A lysine on an exposed loop stands out in this site on a KOW domain-containing protein from Lachnospiraceae, with several loops of the starting antibody Fv gathered around it.

The target sequence is: MDTLKIYQEYKFKKGGSEFHISEGEKLKVKTDKGIFEGVLTSVGAFGDDFHLDIGDESVKIHCDKVIDIIPV

The starting Fv is: VH: EVQLQESGPGLVKPSETLSLTCTVSGFSLDDDFVSWVRQPPGKGLEWLGVMITASYPRYNSVFKSRLTISKDNSKNQVSLKLSSVTAADTAVYYCARISEYRNAFDYWGQGTLVTVSS VL: DIVLTQSPDSLAVSLGERATINCRASESVTEFGLIFLHWFQQKPGQPPKLLIYRAKKRASGIPDRFSGSGSRTDFTLTISSLQAEDVAVYYCHQDSGYPETFGGGTKVEIK

Computed backbone of the complex, before any changes:
């Protein structure tokens, strides 16, 4: 039985970095508090923050804290 | 294997510029941050600054404009300059790495003693 | 600046007994939903060695007698059964806010 599936894809853009990504895919994010590599689990309703699952914890990163970001 | 090694003159005259180099191996300066931390003899640890990108350093404001940190990715080096030194700047100087997924100083250099003596 | 106040300044503990070191931050050390409070061990003539990161997680190769606890502003390093090789100065460190800061240190000795 085919079930309707709905996918959502986000466009991430900063400086020279631009890409599309869905929840469940990996990112590498550089901040002034360190580099986080993890799975995108949610994007804030206002598009100003996002959550990563870094394995043993979940981090919430506000967009204004991002120095560099790439898909992995 | 991750390694950090500080190098530079062990003796600096008052009012001159202290200049040190941290040479790294086993990781990329694009992936991990390197900070400078010092320890005056018999005293505690004092954070100096971190080089996140070539255009995004963070400095301890206690040093005002005396402090400059820079990096050269092609040489795997992070440099420290501290101008107008006094006897209070005598310390062991360390460079230390912030790992990309632990967010803490997981590797340190052995440290180098810099003595400011007239 | 976030001030880290360690207590006690020094501590003498019998072999096999528990050592407890406290670190109080002048403001919360939480960023990104993570606690940016770390513990280091330092022996004479050596660089600091990472013991505990993000308040509670043991660094690689650290014996399970070392543990960290706490939240927000109040943190504790516990050595459950002190060994001779644990004689050192212990520092807490925060990198939640700039400048990064260290506690004043706690010297642990055998009683």
């Amino acid at each position: 039985m085919d079930t309707l599936k709905i996918y959502q894809e986000y466009k991430f853009k900063k400086g020279g970095s631009e890409f599309h990504i869905s929840e469940g895919e990996k990112l590498k994010v550089k901040t002034d508090k360190g580099i986080f590599e993890g799975v995108l689990t949610s994007v804030g309703a206002f598009g100003d923050d996002f959550h990563l699952d870094i394995g043993d914890e979940s981090v919430k990163i506000h967009c204004d804290k991002v120095i560099d970001i790439i898909p992995v | 294997e991750v390694q950090l090694q500080e190098s530079g003159p062990g003796l600096v005259k008052p009012s001159e510029t202290l200049s040190l180099t941290c040479t790294v191996s086993g990781f990329s300066l694009d992936d991990d941050f390197v900070s400078w931390v010092r320890q005056p003899p018999g005293k505690g640890l004092e954070w100096l600054g971190v080089m996140i990108t070539a255009s995004y350093p963070r400095y301890n404001s206690v040093f005002k404009s005396r402090l400059t940190i820079s990096k050269d990715n092609s040489k795997n080096q992070v440099s420290l300059k501290l101008s107008s030194v006094t006897a209070a700047d005598t310390a062991v100087y360390y460079c230390a790495r912030i790992s990309e997924y632990r967010n803490a100083f997981d590797y340190w250099g052995q440290g180098t003693l810099v003595t400011v003596s007239s | 600046d976030i001030v880290l106040t360690q207590s006690p300044d020094s501590l003498a503990v019998s072999l096999g007994e528990r050592a407890t070191i406290n670190c109080r931050a002048s403001e919360s050390v939480t960023e990104f939903g993570l606690i940016f409070l770390h513990w280091f061990q330092q022996k004479p003539g050596q660089p600091p060695k990472l013991l505990i990161y993000r308040a509670k997680k043991r660094a690689s190769g650290i014996p399970d007698r070392f543990s960290g606890s706490g939240s927000r502003t109040d943190f504790t390093l516990t050595i459950s059964s002190l060994q001779a090789e644990d004689v050192a100065v212990y520092y807490c460190h925060q990198d939640s806010g700039y400048p990064e800061t260290f506690g004043g240190g706690t010297k642990v000795e055998i009683k």

Structures and outcomes here are a model's predictions, presumably reasonable but never measured. Numbering runs sequentially along each chain. Antibody residues are marked heavy-chain or light-chain, and all others belong to the target. Each step edits the incumbent, the best design so far, and is judged against it.

## Step 1: Light-chain 33 and 95

Light-chain Gly33 has no steady contact, and light-chain Asp95 only grazes Lys33. What happens with asparagine in place of the glycine and serine in place of the aspartate?

The pair is predicted to be beneficial, and both edits enter the incumbent. The asparagine brushes His51, Ser58 and Lys60, the serine still grazes Lys33, and light-chain Phe32 gains packing on Val59. The loop may sit better, though neither edit can be credited alone.

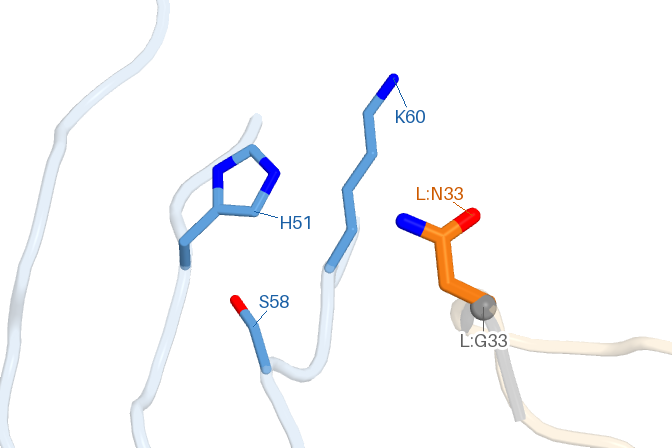
Asparagine in place of light-chain Gly33 near His51, Ser58 and Lys60, with the old residue gray, the new orange and the target's blue. Throughout, dashed lines are the polar contacts of just the one model drawn; the discussion ignores those that don't recur across predictions.

## Step 2: Light-chain 98

Light-chain Tyr98 packs on Asp32 and hydrogen-bonds to its backbone. How does arginine fare in its place?

The edit is predicted to be neutral and is set aside. Arginine keeps the hydrogen bond and packs on Lys33 instead, while light-chain Glu31 gains a salt bridge to that lysine. The ring appears dispensable.

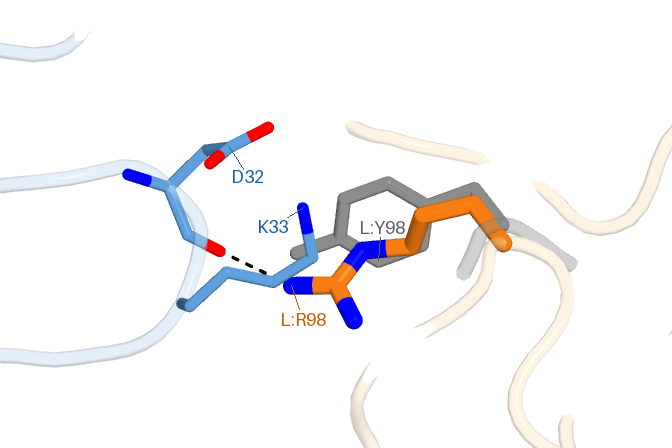
Arginine in place of light-chain Tyr98, beside Asp32 and Lys33.

## Step 3: Light-chain 34

Light-chain Leu34 rests on Phe36, Glu57 and Val59. What does isoleucine do in its place?

Its predicted effect is neutral, so leucine stays. Isoleucine holds Glu57 and Val59 but misses Phe36, and light-chain Phe32 loses Ile61. This patch seems to tolerate a change in branching.

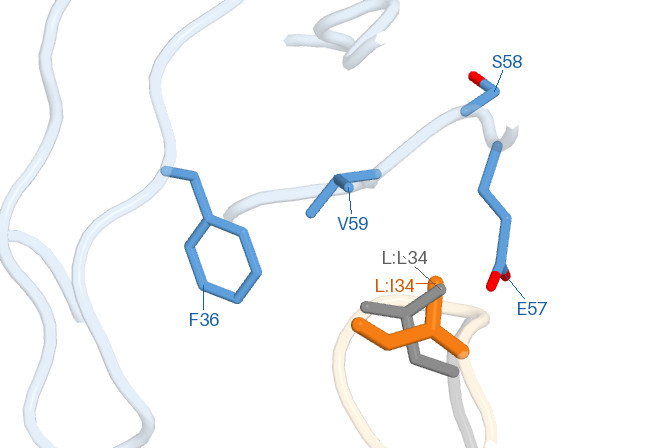
Isoleucine in place of light-chain Leu34, with Phe36, Glu57, Ser58 and Val59.

## Step 4: Heavy-chain 30, light-chain 54 and 95

Heavy-chain Asp30 hydrogen-bonds through its backbone to Lys30, light-chain Arg54 forms salt bridges with Asp56 and Glu57, and light-chain Ser95 grazes Lys33. What follows from tyrosine, asparagine and aspartate in their respective places?

Together they are predicted to be deleterious and are dropped. The complex cannot be modelled with confidence. Removing a positive charge from beside two acids is a plausible cause, but the other edits may contribute.

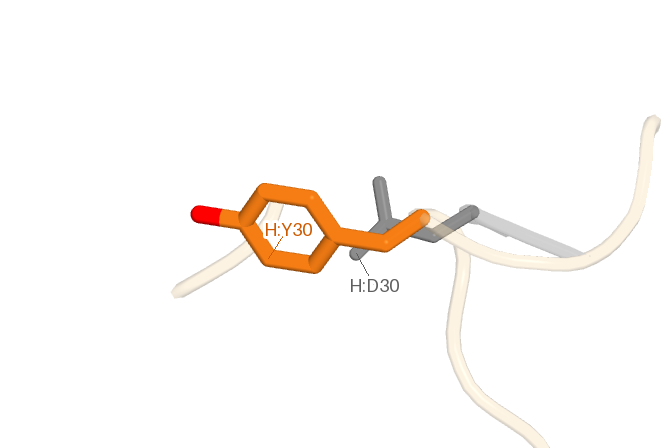
Tyrosine in place of heavy-chain Asp30, with no target residue close enough to draw.

## Step 5: Heavy-chain 58

Heavy-chain Arg58, initially salt-bridged to Asp32, only skims it in the incumbent. What comes of tyrosine in its place?

The prediction is neutral, and arginine remains. Tyrosine packs on Asp32, and heavy-chain Ile52 reaches Lys30. With the salt bridge already gone, there is probably little to lose.

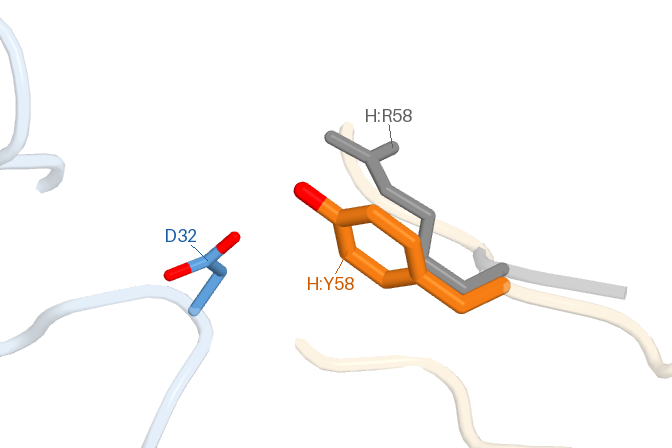
Tyrosine in place of heavy-chain Arg58, next to Asp32.

## Step 6: Heavy-chain 33 and 56, light-chain 95

Heavy-chain Phe33 covers Lys30, Thr31, Asp32, Gly34 and Ile35, heavy-chain Tyr56 packs on Ile67, and light-chain Ser95 grazes Lys33. What if tyrosine, serine and threonine take their respective places?

The set is predicted to be neutral and is not kept. The new tyrosine hydrogen-bonds to the Thr31 backbone and packs on Gly34 and Ile35. Serine makes no steady contact, threonine stays marginal, and light-chain Tyr98 picks up Lys33. Gains and losses may cancel.

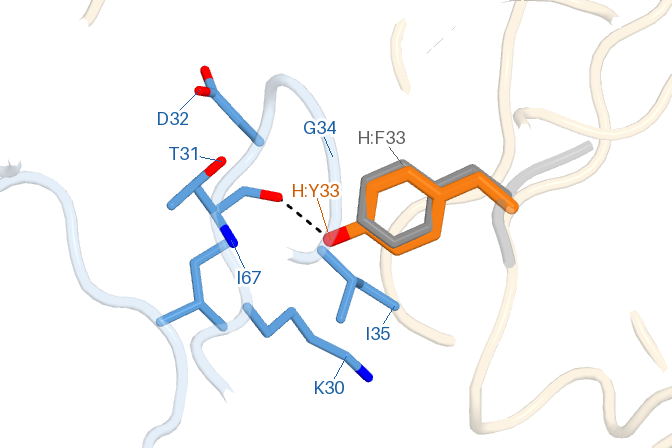
Tyrosine in place of heavy-chain Phe33, with Lys30, Thr31, Asp32, Gly34, Ile35 and Ile67.

## Step 7: Heavy-chain 33, light-chain 95 and 98

What about valine in place of that same heavy-chain Phe33, glutamine in place of light-chain Ser95 near Lys33, and valine in place of light-chain Tyr98 on Asp32?

This combination is also predicted to be neutral, leaving the incumbent unchanged. The heavy-chain valine touches only Ile35, and the light-chain valine has no lasting partner. Glutamine hydrogen-bonds to the Lys33 backbone, heavy-chain Asn103 bonds to the Ile35 backbone, and heavy-chain Ile52 reaches Ile67. These additions may offset the lost rings.

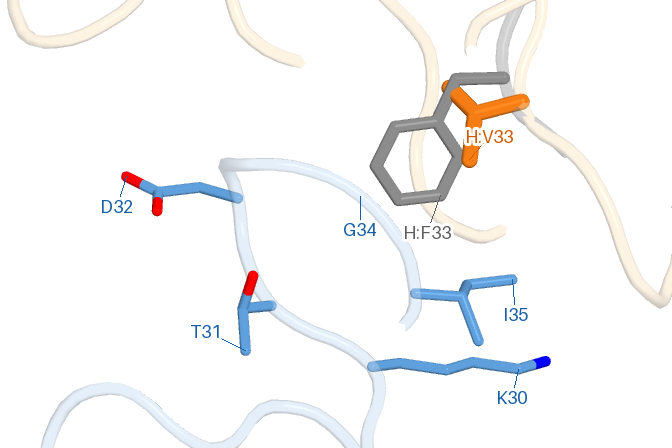
Valine in place of heavy-chain Phe33, facing target residues from Lys30 to Ile35.

## Step 8: Light-chain 31, 32 and 95

Light-chain Glu31 packs on Lys33, which light-chain Ser95 grazes. Light-chain Phe32 nestles among Thr31, Lys33, Phe36, Val59, Lys60, Ile61 and Lys65, pairing backbones with Lys60. How do aspartates in place of the glutamate and phenylalanine fare, with asparagine in place of the serine?

They are predicted to be deleterious and are discarded. No reliable binding arrangement emerges. Despite its lysines, the pocket is largely nonpolar and probably suits a carboxylate poorly, though that edit is not isolated.

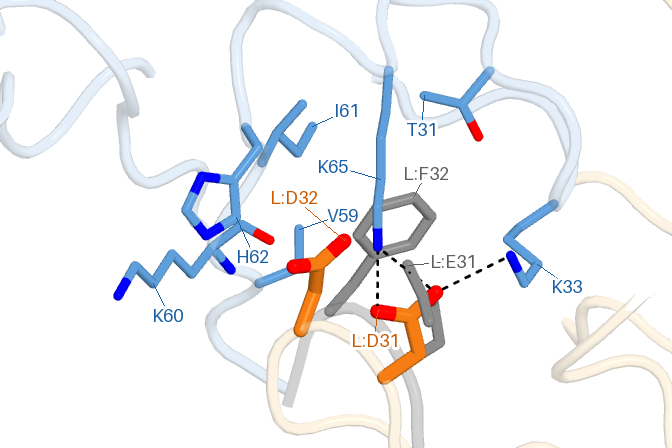
Aspartates in place of light-chain Glu31 and Phe32, near Thr31, Lys33, Val59, Lys60, Ile61 and Lys65.

## Step 9: Heavy-chain 101

Heavy-chain Tyr101 makes only glancing contact with Ile54. What does asparagine do in its place?

The edit is predicted to be strongly beneficial and joins the incumbent. Asparagine pairs backbones with Ile35, hydrogen-bonds to the Glu37 backbone and packs on Ile54. A smaller polar residue probably lets the loop settle against the strand's edge.

Elsewhere, light-chain Glu31 forms a salt bridge with Lys33, and light-chain Tyr98 packs on that lysine. Light-chain Phe36 takes over the target's Phe36 from heavy-chain Asn103 and light-chain Leu34, while heavy-chain Tyr56 leaves Ile67.

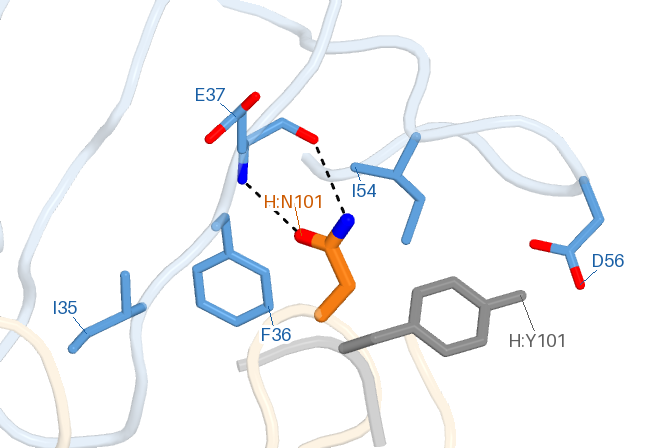
Asparagine in place of heavy-chain Tyr101, with Ile35, Phe36, Glu37, Ile54 and Asp56.

## Step 10: Heavy-chain 101 and light-chain 32

Heavy-chain Asn101 bonds to Ile35 and Glu37, and light-chain Phe32 fills the pocket by Val59 and Ile61. What happens with glycine in place of each?

The predicted effect is strongly deleterious, and both residues stay. The model finds no trustworthy placement. Glycine can still make backbone bonds, so lost side-chain contacts and floppier loops are likely causes, with each edit's share unknown.

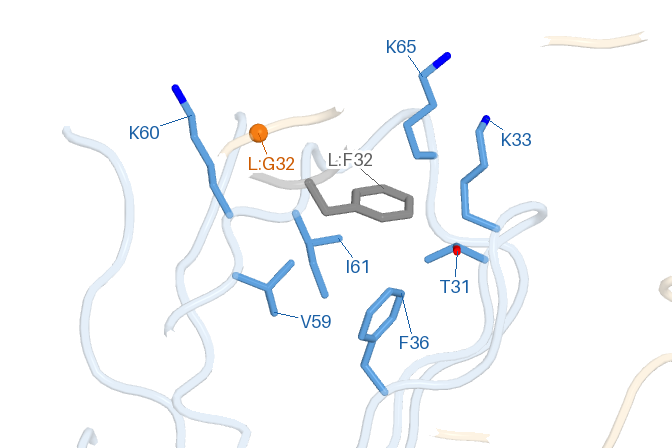
Glycine in place of light-chain Phe32, amid Thr31, Lys33, Phe36, Val59, Lys60, Ile61 and Lys65.

## Step 11: Heavy-chain 103

Heavy-chain Asn103 hydrogen-bonds to the Lys33 backbone. How does histidine compare in its place?

It is predicted to be deleterious and is rejected. Histidine keeps that bond, adds one to the Ile35 backbone, and packs on Gly34, Ile35 and Phe36. Light-chain Leu34 also regains Phe36. However, heavy-chain Glu100 loses a salt bridge to Lys28, and light-chain Glu31 stops packing on Lys33. The ring may displace its neighbors, but the contacts alone do not explain the result.

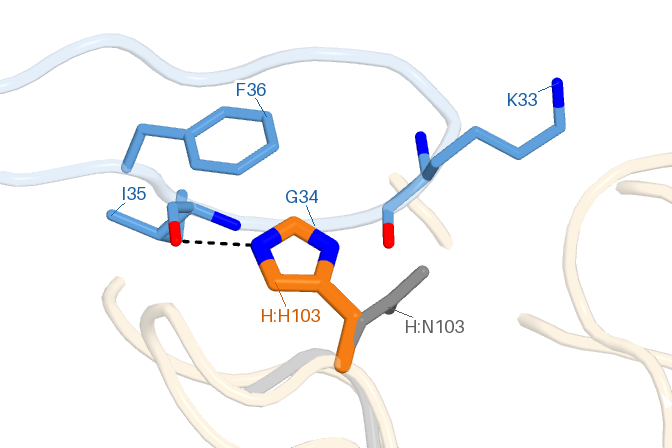
Histidine in place of heavy-chain Asn103, along Lys33, Gly34, Ile35 and Phe36.

## Step 12: Heavy-chain 103 and light-chain 54

What about tyrosine in place of both heavy-chain Asn103, bonded to the Lys33 backbone, and light-chain Arg54, bridging Asp56 and Glu57?

The prediction is deleterious, so the incumbent stands. The heavy-chain tyrosine packs on Lys33 and Gly34 without the hydrogen bond, and the light-chain one merely brushes Phe36. Nearby packing shifts, light-chain Glu31 loses its salt bridge, and heavy-chain Asp30 its bond to Lys30. Packing seems a poor substitute for these polar links, though either edit could be responsible.

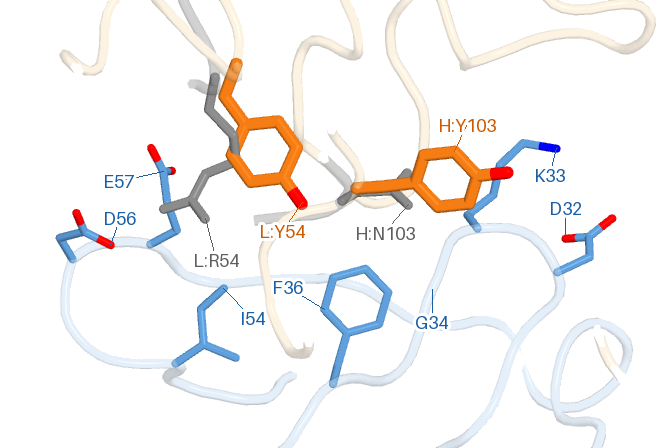
Tyrosines in place of heavy-chain Asn103 and light-chain Arg54, near Lys33, Gly34, Phe36, Asp56 and Glu57.

## Step 13: Light-chain 32 and 96

Light-chain Phe32 occupies its pocket, and light-chain Ser96 hydrogen-bonds through its backbone to Lys33. What do methionine and glutamate do in their respective places?

The pair is predicted to be neutral and goes no further. Both backbone bonds survive, and methionine keeps the pocket contacts except for packing on Lys60 and Lys65. Some packing on Lys33 fades elsewhere as contacts with Phe36 and Ile67 return. Nonpolar bulk may matter more here than aromaticity.

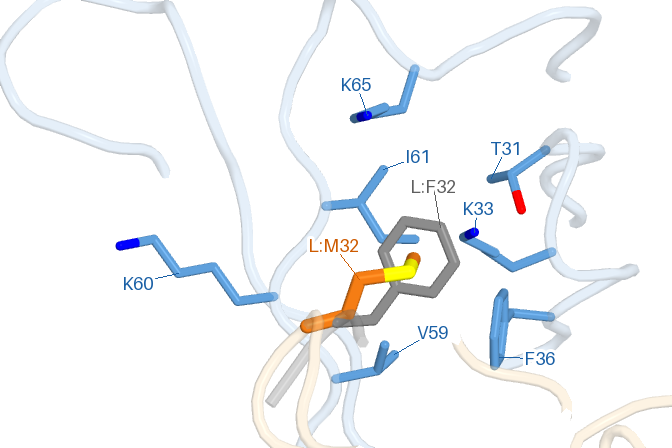
Methionine in place of light-chain Phe32, among Thr31, Lys33, Phe36, Val59, Lys60, Ile61 and Lys65.

## Step 14: Light-chain 32 and 57

Light-chain Lys57 forms a salt bridge with Asp56 and packs on Glu57. What follows from histidine in its place, with tyrosine in place of the pocket-filling light-chain Phe32?

The predicted result is neutral, and neither is kept. Tyrosine preserves the pocket contacts and hydrogen-bonds to Asp32. Histidine packs on Asp56 and Glu57 and bonds to the latter, while light-chain Tyr53 bonds to Asp56. These gains may be offset by lost salt bridges to Asp56, Lys28 and Lys33.

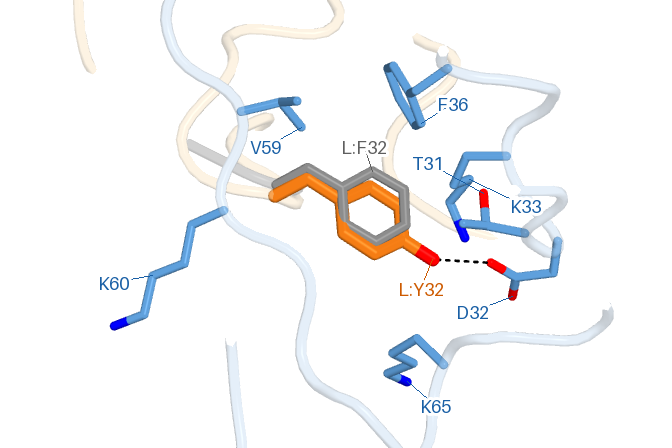
Tyrosine in place of light-chain Phe32, with Thr31, Asp32, Lys33, Phe36, Val59, Lys60 and Lys65.

## Step 15: Heavy-chain 32, light-chain 57 and 97

Heavy-chain Asp32 skims Ile35, light-chain Lys57 meets Asp56 and Glu57, and light-chain Gly97 grazes Lys33. What happens with histidine in place of the first two and aspartate in place of the glycine?

The set is predicted to be beneficial and is carried forward. The heavy-chain histidine still only skims Ile35, while the light-chain histidine and light-chain Tyr53 repeat their contacts from step 14. The aspartate forms a salt bridge with Lys33, an attractive explanation that no single edit confirms.

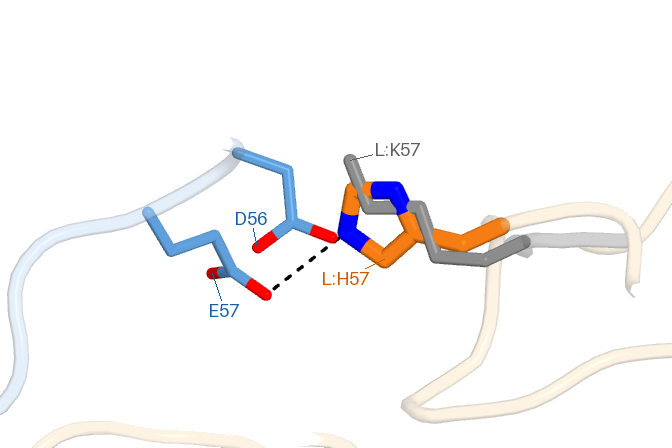
Histidine in place of light-chain Lys57, beside Asp56 and Glu57.

## What the target wants

The best design overall combines steps 1, 9 and 15. It is predicted to be far better than the start, and its interface is modelled with confidence.

Its sequence is: VH: EVQLQESGPGLVKPSETLSLTCTVSGFSLDDHFVSWVRQPPGKGLEWLGVMITASYPRYNSVFKSRLTISKDNSKNQVSLKLSSVTAADTAVYYCARISENRNAFDYWGQGTLVTVSS VL: DIVLTQSPDSLAVSLGERATINCRASESVTEFNLIFLHWFQQKPGQPPKLLIYRAKHRASGIPDRFSGSGSRTDFTLTISSLQAEDVAVYYCHQSSDYPETFGGGTKVEIK

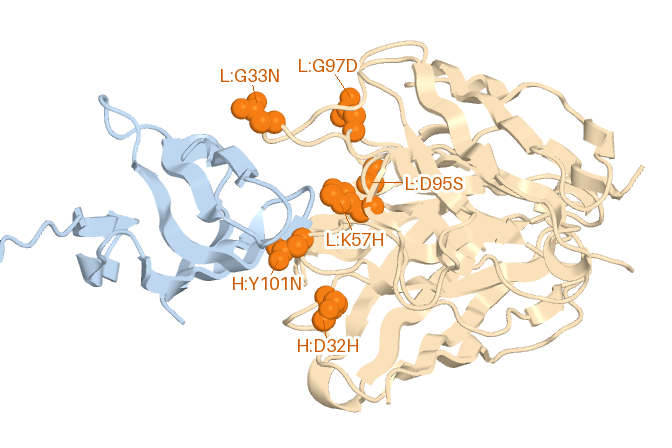
The final complex, with the target pale blue, the binder pale orange and side chains that differ from the start as orange spheres.

The predictions most clearly favor asparagine at heavy-chain 101, against the backbone of Ile35 and Glu37. They also favor a large, mostly nonpolar side chain at light-chain 32, where phenylalanine, methionine and tyrosine all appear to fit. Lys33 seems best served by acids at light-chain 31 and 97 and a compact hydrogen-bonding residue at heavy-chain 103. Asp56 and Glu57 appear to suit arginine at light-chain 54, with histidine or lysine at light-chain 57. Heavy-chain 33 and 58 and light-chain 34 and 98 look more forgiving.

The predictions disfavor rings at heavy-chain 103, even when they add contacts. On the weaker evidence of combined edits, they also argue against aspartate or glycine at light-chain 32, glycine at heavy-chain 101, and removing the positive charge at light-chain 54.